# Point mutations in an antibody Fv against a DUF971 domain-containing protein

A binder to this site on a DUF971 domain-containing protein from Alphaproteobacteria faced a mixed chemical surface. Its strands, loops and helices presented aromatic rings, hydroxyl groups and charges of both signs, all to be accommodated by one set of antibody loops.

Target sequence: MSSTYQSFRIEWQGIRIEIRWAPNWTNSSKYPVAHLELISDGRVKLPVTETGYRSHFTSREAVEEHGGPVAFAIAWLDHEAQSETWQCHVDQGKQLSLF

Starting Fv: VH: QVQLQQSDAELVKPGASVKISCKASGYTFDDYLMHWVKQKPEQGLEWIGYIDAYNGKAKYNEKFKGKATLTADKSSSTAYMQLNSLTSEDSAVYFCKMEAVLYWGQGTTLTVSS VL: DIVMTQSQKFMSTSLGNRVSVTCKASQNVLTFLAWFQQKPGQSPKTLIYSASNRHSGVPDRFTGSGSGTDFTLTINNVQSEDLAEYFCQQDRSDALTFGGGTKLEIK

Folding the sequences together gives this model.
């Protein structure tokens, strides 16, 4: 399977993340499927992934309506960062740095 | 064309271990996650975990920690799930799936019989 | 954990009718919701991804709707080949969870 990806790099809560975006992952005009990937630098944990790689299959239109793949990814990360699990993870990091 | 070909059905005795394989073709194996799912007729579908073939890291459903071990072999484009200390509760159909939504393997039926 | 609930385990209908299968999430899953169809002895087949997008080869009579916590799979003009079990699944989390399934039968 061969797909064309655009690549974007961001920093989110101090973590470097590559966002990869294939607006037509299937390479099909009849059955288009879009693919969004979030890959943390060093594969460190994110709110959306335990192992540092996260994939999302969606429509090109849905992501574009949200302002594009970067805006979509940031909104997704921000939403998941509200979880108690993620907040506990962040708090543990702050506790360690005080020592 | 994406295909996920799983190993054949297994009939095993309680206490044994089994290793189920899922051979992938039609895509770059280590660019995508491989999920594993258990299905029993009365209990529906249960997510077991996933393996990231890029780095060998896995995430497990807490229910399956200690029961299942997920691995991947990049050179053969094959994901594996080992199930240990089998009991009748492990009798089920097991599926691999490429990522969360698109492609499923054909399933491997495991029967644990005393 | 995000619990997915399909409150109807069985549904019965007639050919040509419209039927709606519901799915409720215990937390906001945005549009990260898929629907699968499973016929006896087969693996699940993807019908809908991202709440409302039909996967390749899925007939137009299948539509997905909803966002957040309340989702619906609607089957218009039910055909005999639509007799199957239907599952919802969320992937807002990388730990997937599934609805309990809804079996569709034709009288």
């Amino acid at each position: 399977m061969s797909s064309t990806y655009q690549s974007f790099r961001i920093e989110w809560q101090g973590i470097r993340i590559e966002i990869r975006w294939a607006p037509n992952w299937t390479n099909s005009s009849k059955y288009p499927v879009a693919h969004l990937e979030l890959i943390s630098d060093g594969r460190v944990k994110l709110p959306v992934t335990e192992t540092g790689y996260r994939s999302h299959f969606t429509s090109r239109e849905a992501v574009e309506e949200h302002g594009g793949p970067v805006a979509f990814a940031i909104a997704w990360l921000d939403h998941e960062a509200q979880s108690e699990t993620w907040q506990c993870h962040v708090d543990q990091g702050k506790q360690l740095s005080l020592f | 064309q994406v295909q996920l070909q799983q190993s054949d059905a297994e009939l095993v005795k309680p206490g044994a271990s089994v290793k189920i394989s899922c051979k992938a073709s039609g895509y770059t194996f280590d660019d995508y996650l491989m999920h594993w799912v258990k299905q029993k007729p009365e209990q529906g579908l249960e997510w077991i975990g996933y393996i990231d073939a890029y780095n060998g890291k896995a995430k497990y459903n807490e229910k399956f920690k200690g029961k299942a071990t997920l691995t991947a072999d990049k050179s053969s484009s094959t994901a594996y799930m080992q199930l240990n200390s089998l009991t009748s509760e492990d009798s089920a159909v097991y599926f691999c799936k490429m990522e969360a939504v698109l492609y499923w393997g054909q399933g491997t039926t495991l029967t644990v019989s005393s | 954990d995000i619990v997915m609930t399909q409150s109807q385990k069985f549904m019965s209908t007639s050919l040509g009718n419209r039927v709606s299968v519901t799915c409720k999430a215990s937390q906001n899953v945005l549009t990260f919701l898929a629907w699968f169809q499973q016929k006896p002895g087969q693996s699940p087949k993807t019908l809908i991804y991202s709440a409302s997008n039909r996967h390749s080869g899925v007939p137009d009579r299948f539509t997905g709707s909803g966002s957040g916590t309340d989702f619906t799979l609607t089957i218009n003009n039910v055909q005999s080949e639509d007799l199957a079990e239907y599952f919802c699944q969320q992937d807002r989390s990388d730990a997937l969870t599934f609805g309990g399934g809804t079996k569709l039968e034709i009288k």

All structures and outcomes were predicted computationally, and nothing was measured at the bench. Numbering is sequential along each chain, and antibody residues are labelled heavy-chain or light-chain. Each mutant was compared with the parent, the best design up to that point, and a mutation was carried forward only where stated.

(1) Heavy-chain Tyr32 to Glu, in CDR-H1, ranked worse than the parent. The tyrosine had hydrogen-bonded to target Tyr5 and Trp25 and rested against Trp25 and His35. Glutamate engaged target Tyr53 instead and lay near the like charge of Glu37. Lost aromatic packing and charge repulsion probably outweighed its new hydrogen bond.

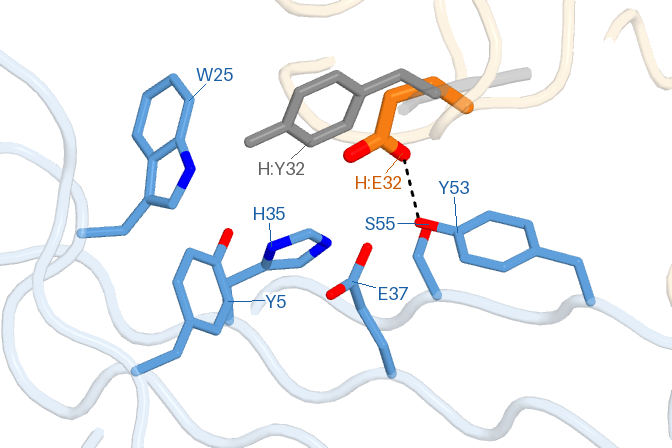
Heavy-chain Tyr32 to Glu, with the old side chain in gray, the new one in orange, and target Tyr5, Trp25, His35, Glu37 and Tyr53 in blue. In every panel, a dashed line is a polar contact in that particular model; the description keeps to bonds found in a majority of the models.

(2) Heavy-chain Asp31 to Ser, in CDR-H1, scored about level with the parent. Both residues hydrogen-bonded to target Tyr53 through their own backbone, which may explain why the side chain mattered little.

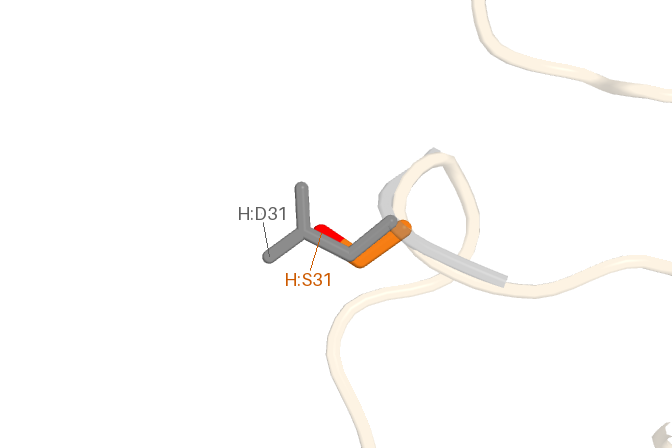
Heavy-chain Asp31 to Ser, with no target residue near enough to be drawn.

(3) Light-chain Asp94 to Asn, in CDR-L3, gave a predicted loss. Aspartate had lain against target Thr49 and Arg54 and hydrogen-bonded to the backbone of Glu50, whereas asparagine only grazed Thr49. Light-chain Ser50 also lost its hold on target Thr58. As the size hardly changed, the negative charge near Arg54 had probably helped to seat the loop.

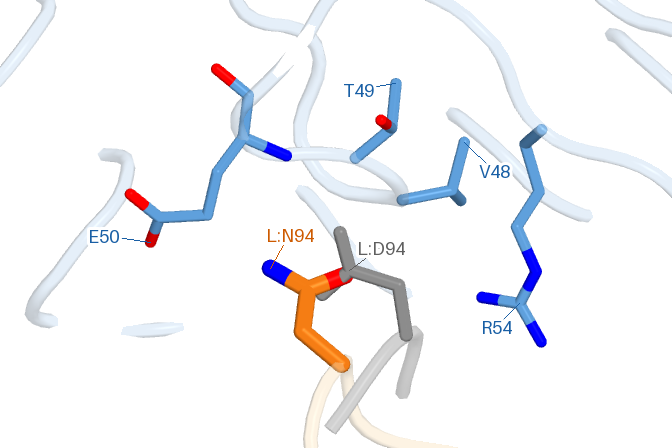
Light-chain Asp94 to Asn, with target Val48, Thr49, Glu50 and Arg54.

(4) Heavy-chain Tyr103 to Arg, in CDR-H3, scored above the parent and was carried forward. The tyrosine had leaned on target Trp25, while arginine made no lasting contact with the target. Heavy-chain Tyr32 gained packing against target Phe57, so nearby residues may have settled more favorably, but the contacts gave no direct explanation.

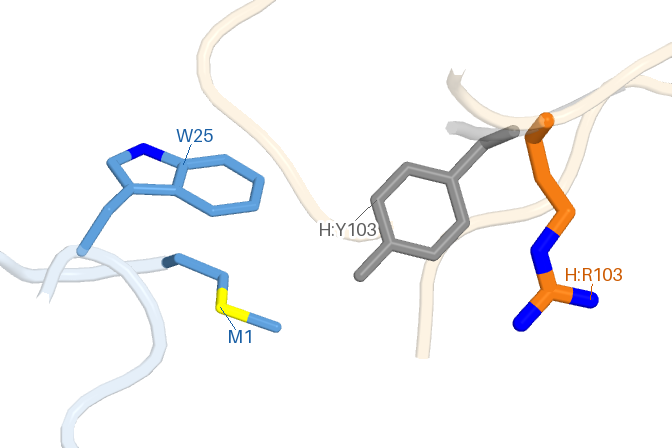
Heavy-chain Tyr103 to Arg, with target Met1 and Trp25.

(5) With heavy-chain Tyr54 to Asp, in CDR-H2, the modelled interface deteriorated. Packing of the ring against target Arg43 gave way to a salt bridge, and the losses elsewhere included a hydrogen bond from heavy-chain Tyr50 to the backbone of target Glu50. Arg43 was already paired with heavy-chain Asp52, so another carboxylate probably offered less than an aromatic surface.

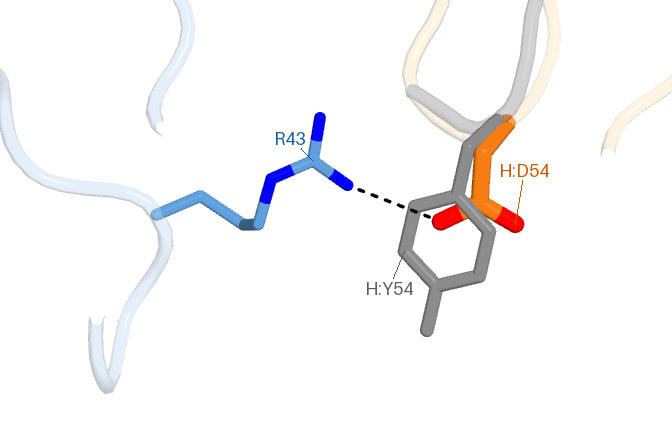
Heavy-chain Tyr54 to Asp, beside target Arg43.

(6) Heavy-chain Asp52 to Ser, in CDR-H2, ranked far worse. The salt bridge to target Arg43 disappeared, and the short, neutral serine found no stable partner. Although other contacts shifted too, the result suggested that this charge pair anchored the loop.

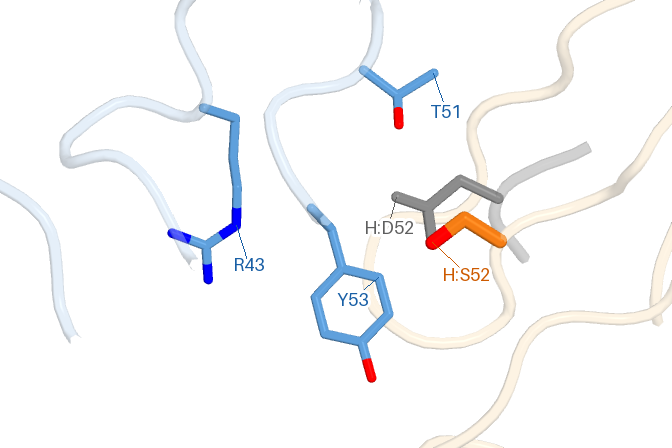
Heavy-chain Asp52 to Ser, with target Arg43, Thr51 and Tyr53.

(7) Light-chain Asp94 to Tyr produced a large predicted loss. Tyrosine lay against target Arg54 and hydrogen-bonded to it, but gave up the aspartate's contacts with Val48, Thr49 and the Glu50 backbone. Heavy-chain Tyr50 also disengaged from target Glu50 and Thr51, and new contacts elsewhere did not compensate. A bulky, uncharged ring appeared to fit poorly against this target loop.

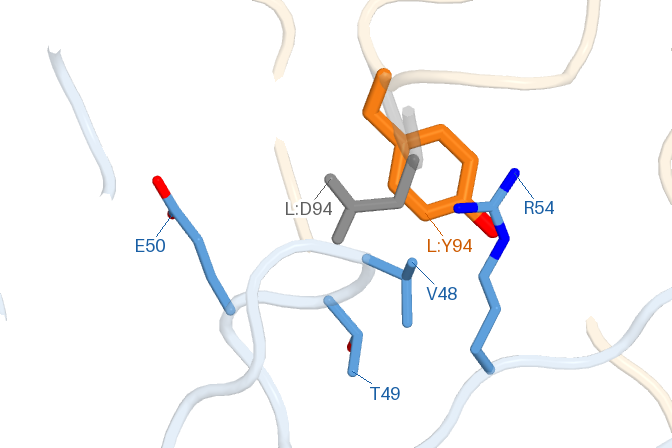
Light-chain Asp94 to Tyr, with target Val48, Thr49, Glu50 and Arg54.

(8) Light-chain Asp91 to Ala, in CDR-L3, was expected to hurt binding. The hydrogen bond from its backbone to target Arg54 survived, but the salt bridge to that arginine was lost. No other contact changed, which pointed to the missing carboxylate as the cause.

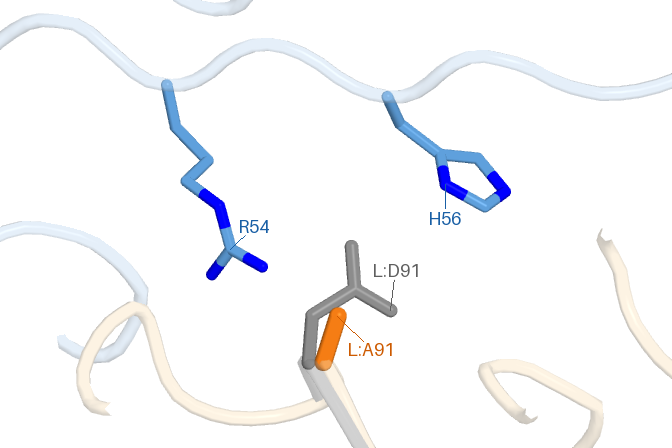
Light-chain Asp91 to Ala, with target Arg54 and His56.

(9) Light-chain Phe32 to Tyr, in CDR-L1, scored below the parent. Phenylalanine had nestled among target His56, Phe72 and Trp76; tyrosine kept His56 and Trp76 but lost Phe72. Among other changes, the salt bridge between light-chain Asp91 and target Arg54 broke. The added hydroxyl may have been hard to accommodate in this aromatic cluster, displacing the ring and its neighbors.

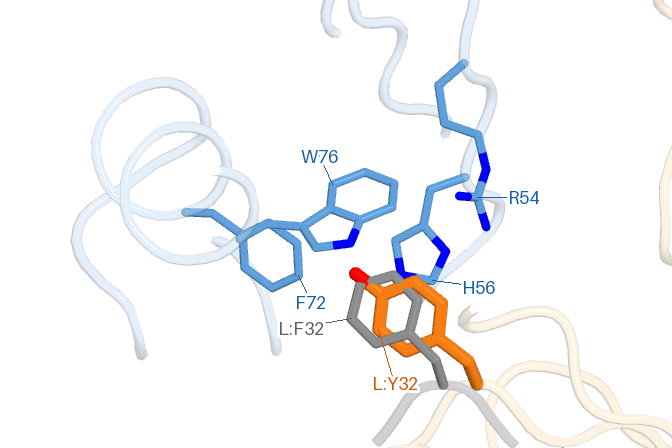
Light-chain Phe32 to Tyr, with target Arg54, His56, Phe72 and Trp76.

(10) Light-chain Ser93 to Gln, in CDR-L3, left the ranking essentially unchanged. Serine had only brushed target Arg54 and Glu80. Glutamine hydrogen-bonded to Arg54, but did so through its backbone, so the longer side chain seemed to add little.

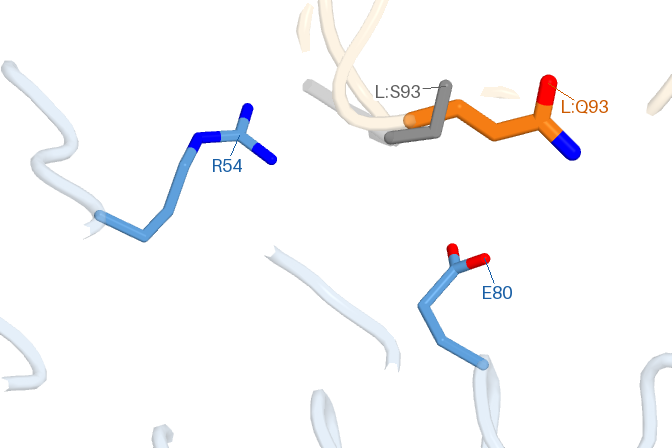
Light-chain Ser93 to Gln, with target Arg54 and Glu80.

(11) Light-chain Asp94 to Glu improved the modelled interface, and this mutant became the parent. Glutamate kept the contacts with target Thr49, Arg54 and the Glu50 backbone and added a hydrogen bond to Thr49, although it left Val48 and approached the negative charge of Glu50. Heavy-chain Lys59 formed a salt bridge with target Glu50 and light-chain Asp91 a hydrogen bond with target His56, while some heavy-chain contacts were lost. Unlike asparagine or tyrosine, glutamate preserved the charge, and its longer reach probably placed the carboxylate better.

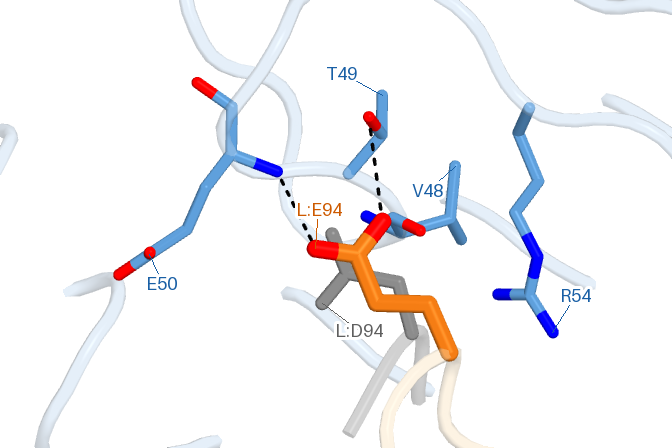
Light-chain Asp94 to Glu, with target Val48, Thr49, Glu50 and Arg54.

(12) Heavy-chain Leu102 to Phe, in CDR-H3, ranked worse. Either side chain sat against target Trp25 and Phe57, so the local contacts did not account for the difference. Light-chain Asp91 lost its hydrogen bond to target His56, perhaps because the larger ring shifted the fit.

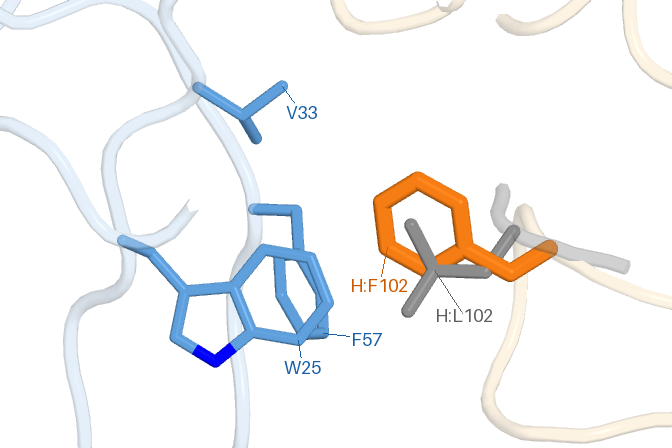
Heavy-chain Leu102 to Phe, with target Trp25, Val33 and Phe57.

(13) Heavy-chain Glu99 to Ile, in CDR-H3, scored far below the parent. Glutamate had hydrogen-bonded to target Ser55 and lain against Phe57. The mutant could not be placed reliably on the target, so its contacts were unknown. A branched hydrocarbon cannot satisfy the serine hydroxyl, which may have contributed.

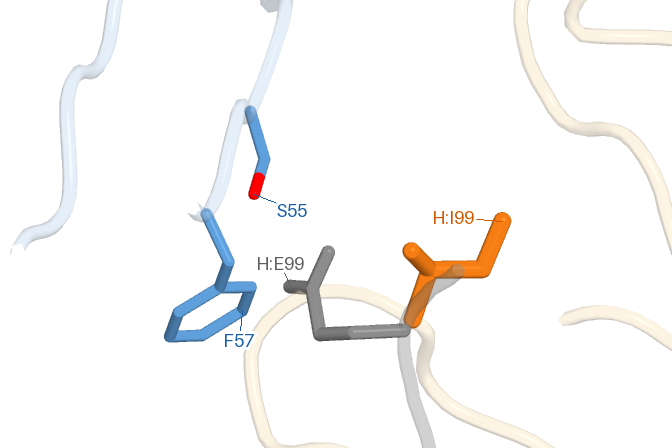
Heavy-chain Glu99 to Ile, with target Ser55 and Phe57.

(14) Light-chain Ser50 to Asn, in CDR-L2, was predicted to be roughly neutral. Asparagine reproduced the serine's hydrogen bond and packing with target Thr58, suggesting that either small polar residue sufficed. The hydrogen bond between light-chain Asp91 and target His56 was lost here without evident cost, making it a doubtful explanation for mutant 12.

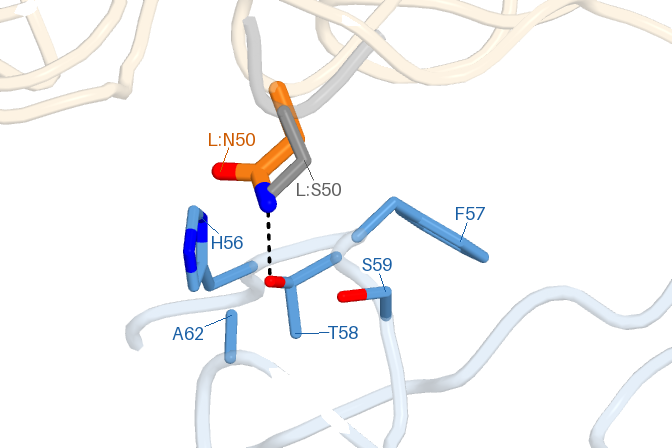
Light-chain Ser50 to Asn, with target His56, Phe57, Thr58, Ser59 and Ala62.

(15) Light-chain Leu30 to Phe, in CDR-L1, brought a predicted gain and was retained. Leucine had touched target His79 in the starting design but had no persistent contact in the parent. Phenylalanine rested against His79, presumably because its larger, flat ring reached the target helix more readily.

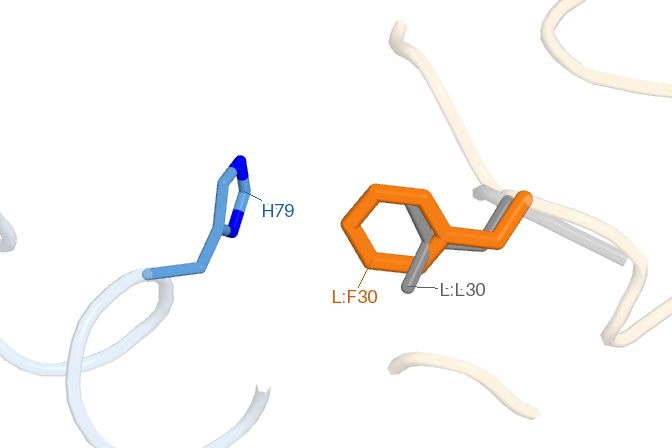
Light-chain Leu30 to Phe, beside target His79.

The best design combined heavy-chain Tyr103 to Arg, light-chain Asp94 to Glu and light-chain Leu30 to Phe. It ranked far better than the starting Fv, and its interface was predicted with confidence.

Final Fv: VH: QVQLQQSDAELVKPGASVKISCKASGYTFDDYLMHWVKQKPEQGLEWIGYIDAYNGKAKYNEKFKGKATLTADKSSSTAYMQLNSLTSEDSAVYFCKMEAVLRWGQGTTLTVSS VL: DIVMTQSQKFMSTSLGNRVSVTCKASQNVFTFLAWFQQKPGQSPKTLIYSASNRHSGVPDRFTGSGSGTDFTLTINNVQSEDLAEYFCQQDRSEALTFGGGTKLEIK

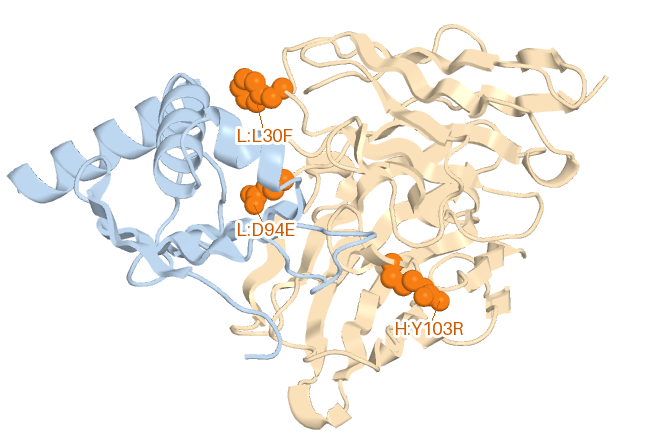
The final complex, with the target in pale blue, the Fv in pale orange and the mutated side chains as orange spheres.

At the polar part of the site, the predictions favored carboxylates at specific positions: heavy-chain Asp52 against target Arg43, heavy-chain Glu99 against target Ser55, light-chain Asp91 near target Arg54 and His56, and light-chain Glu94 against target Thr49 and Arg54.

For packing, they favored heavy-chain Tyr32 and the aliphatic Leu102 against target Trp25 and Phe57, heavy-chain Tyr54 against target Arg43, light-chain Phe32 among target His56, Phe72 and Trp76, and light-chain Phe30 against target His79. Arginine was preferred to tyrosine at heavy-chain position 103 despite making no steady contact, while heavy-chain position 31 and light-chain positions 50 and 93 tolerated the polar replacements tried.

The predictions disfavored neutralizing the carboxylates that engaged the target, exchanging heavy-chain Tyr32 or Tyr54 for an acid, and enlarging light-chain Phe32 or heavy-chain Leu102, both of which already lay against the target's aromatic rings.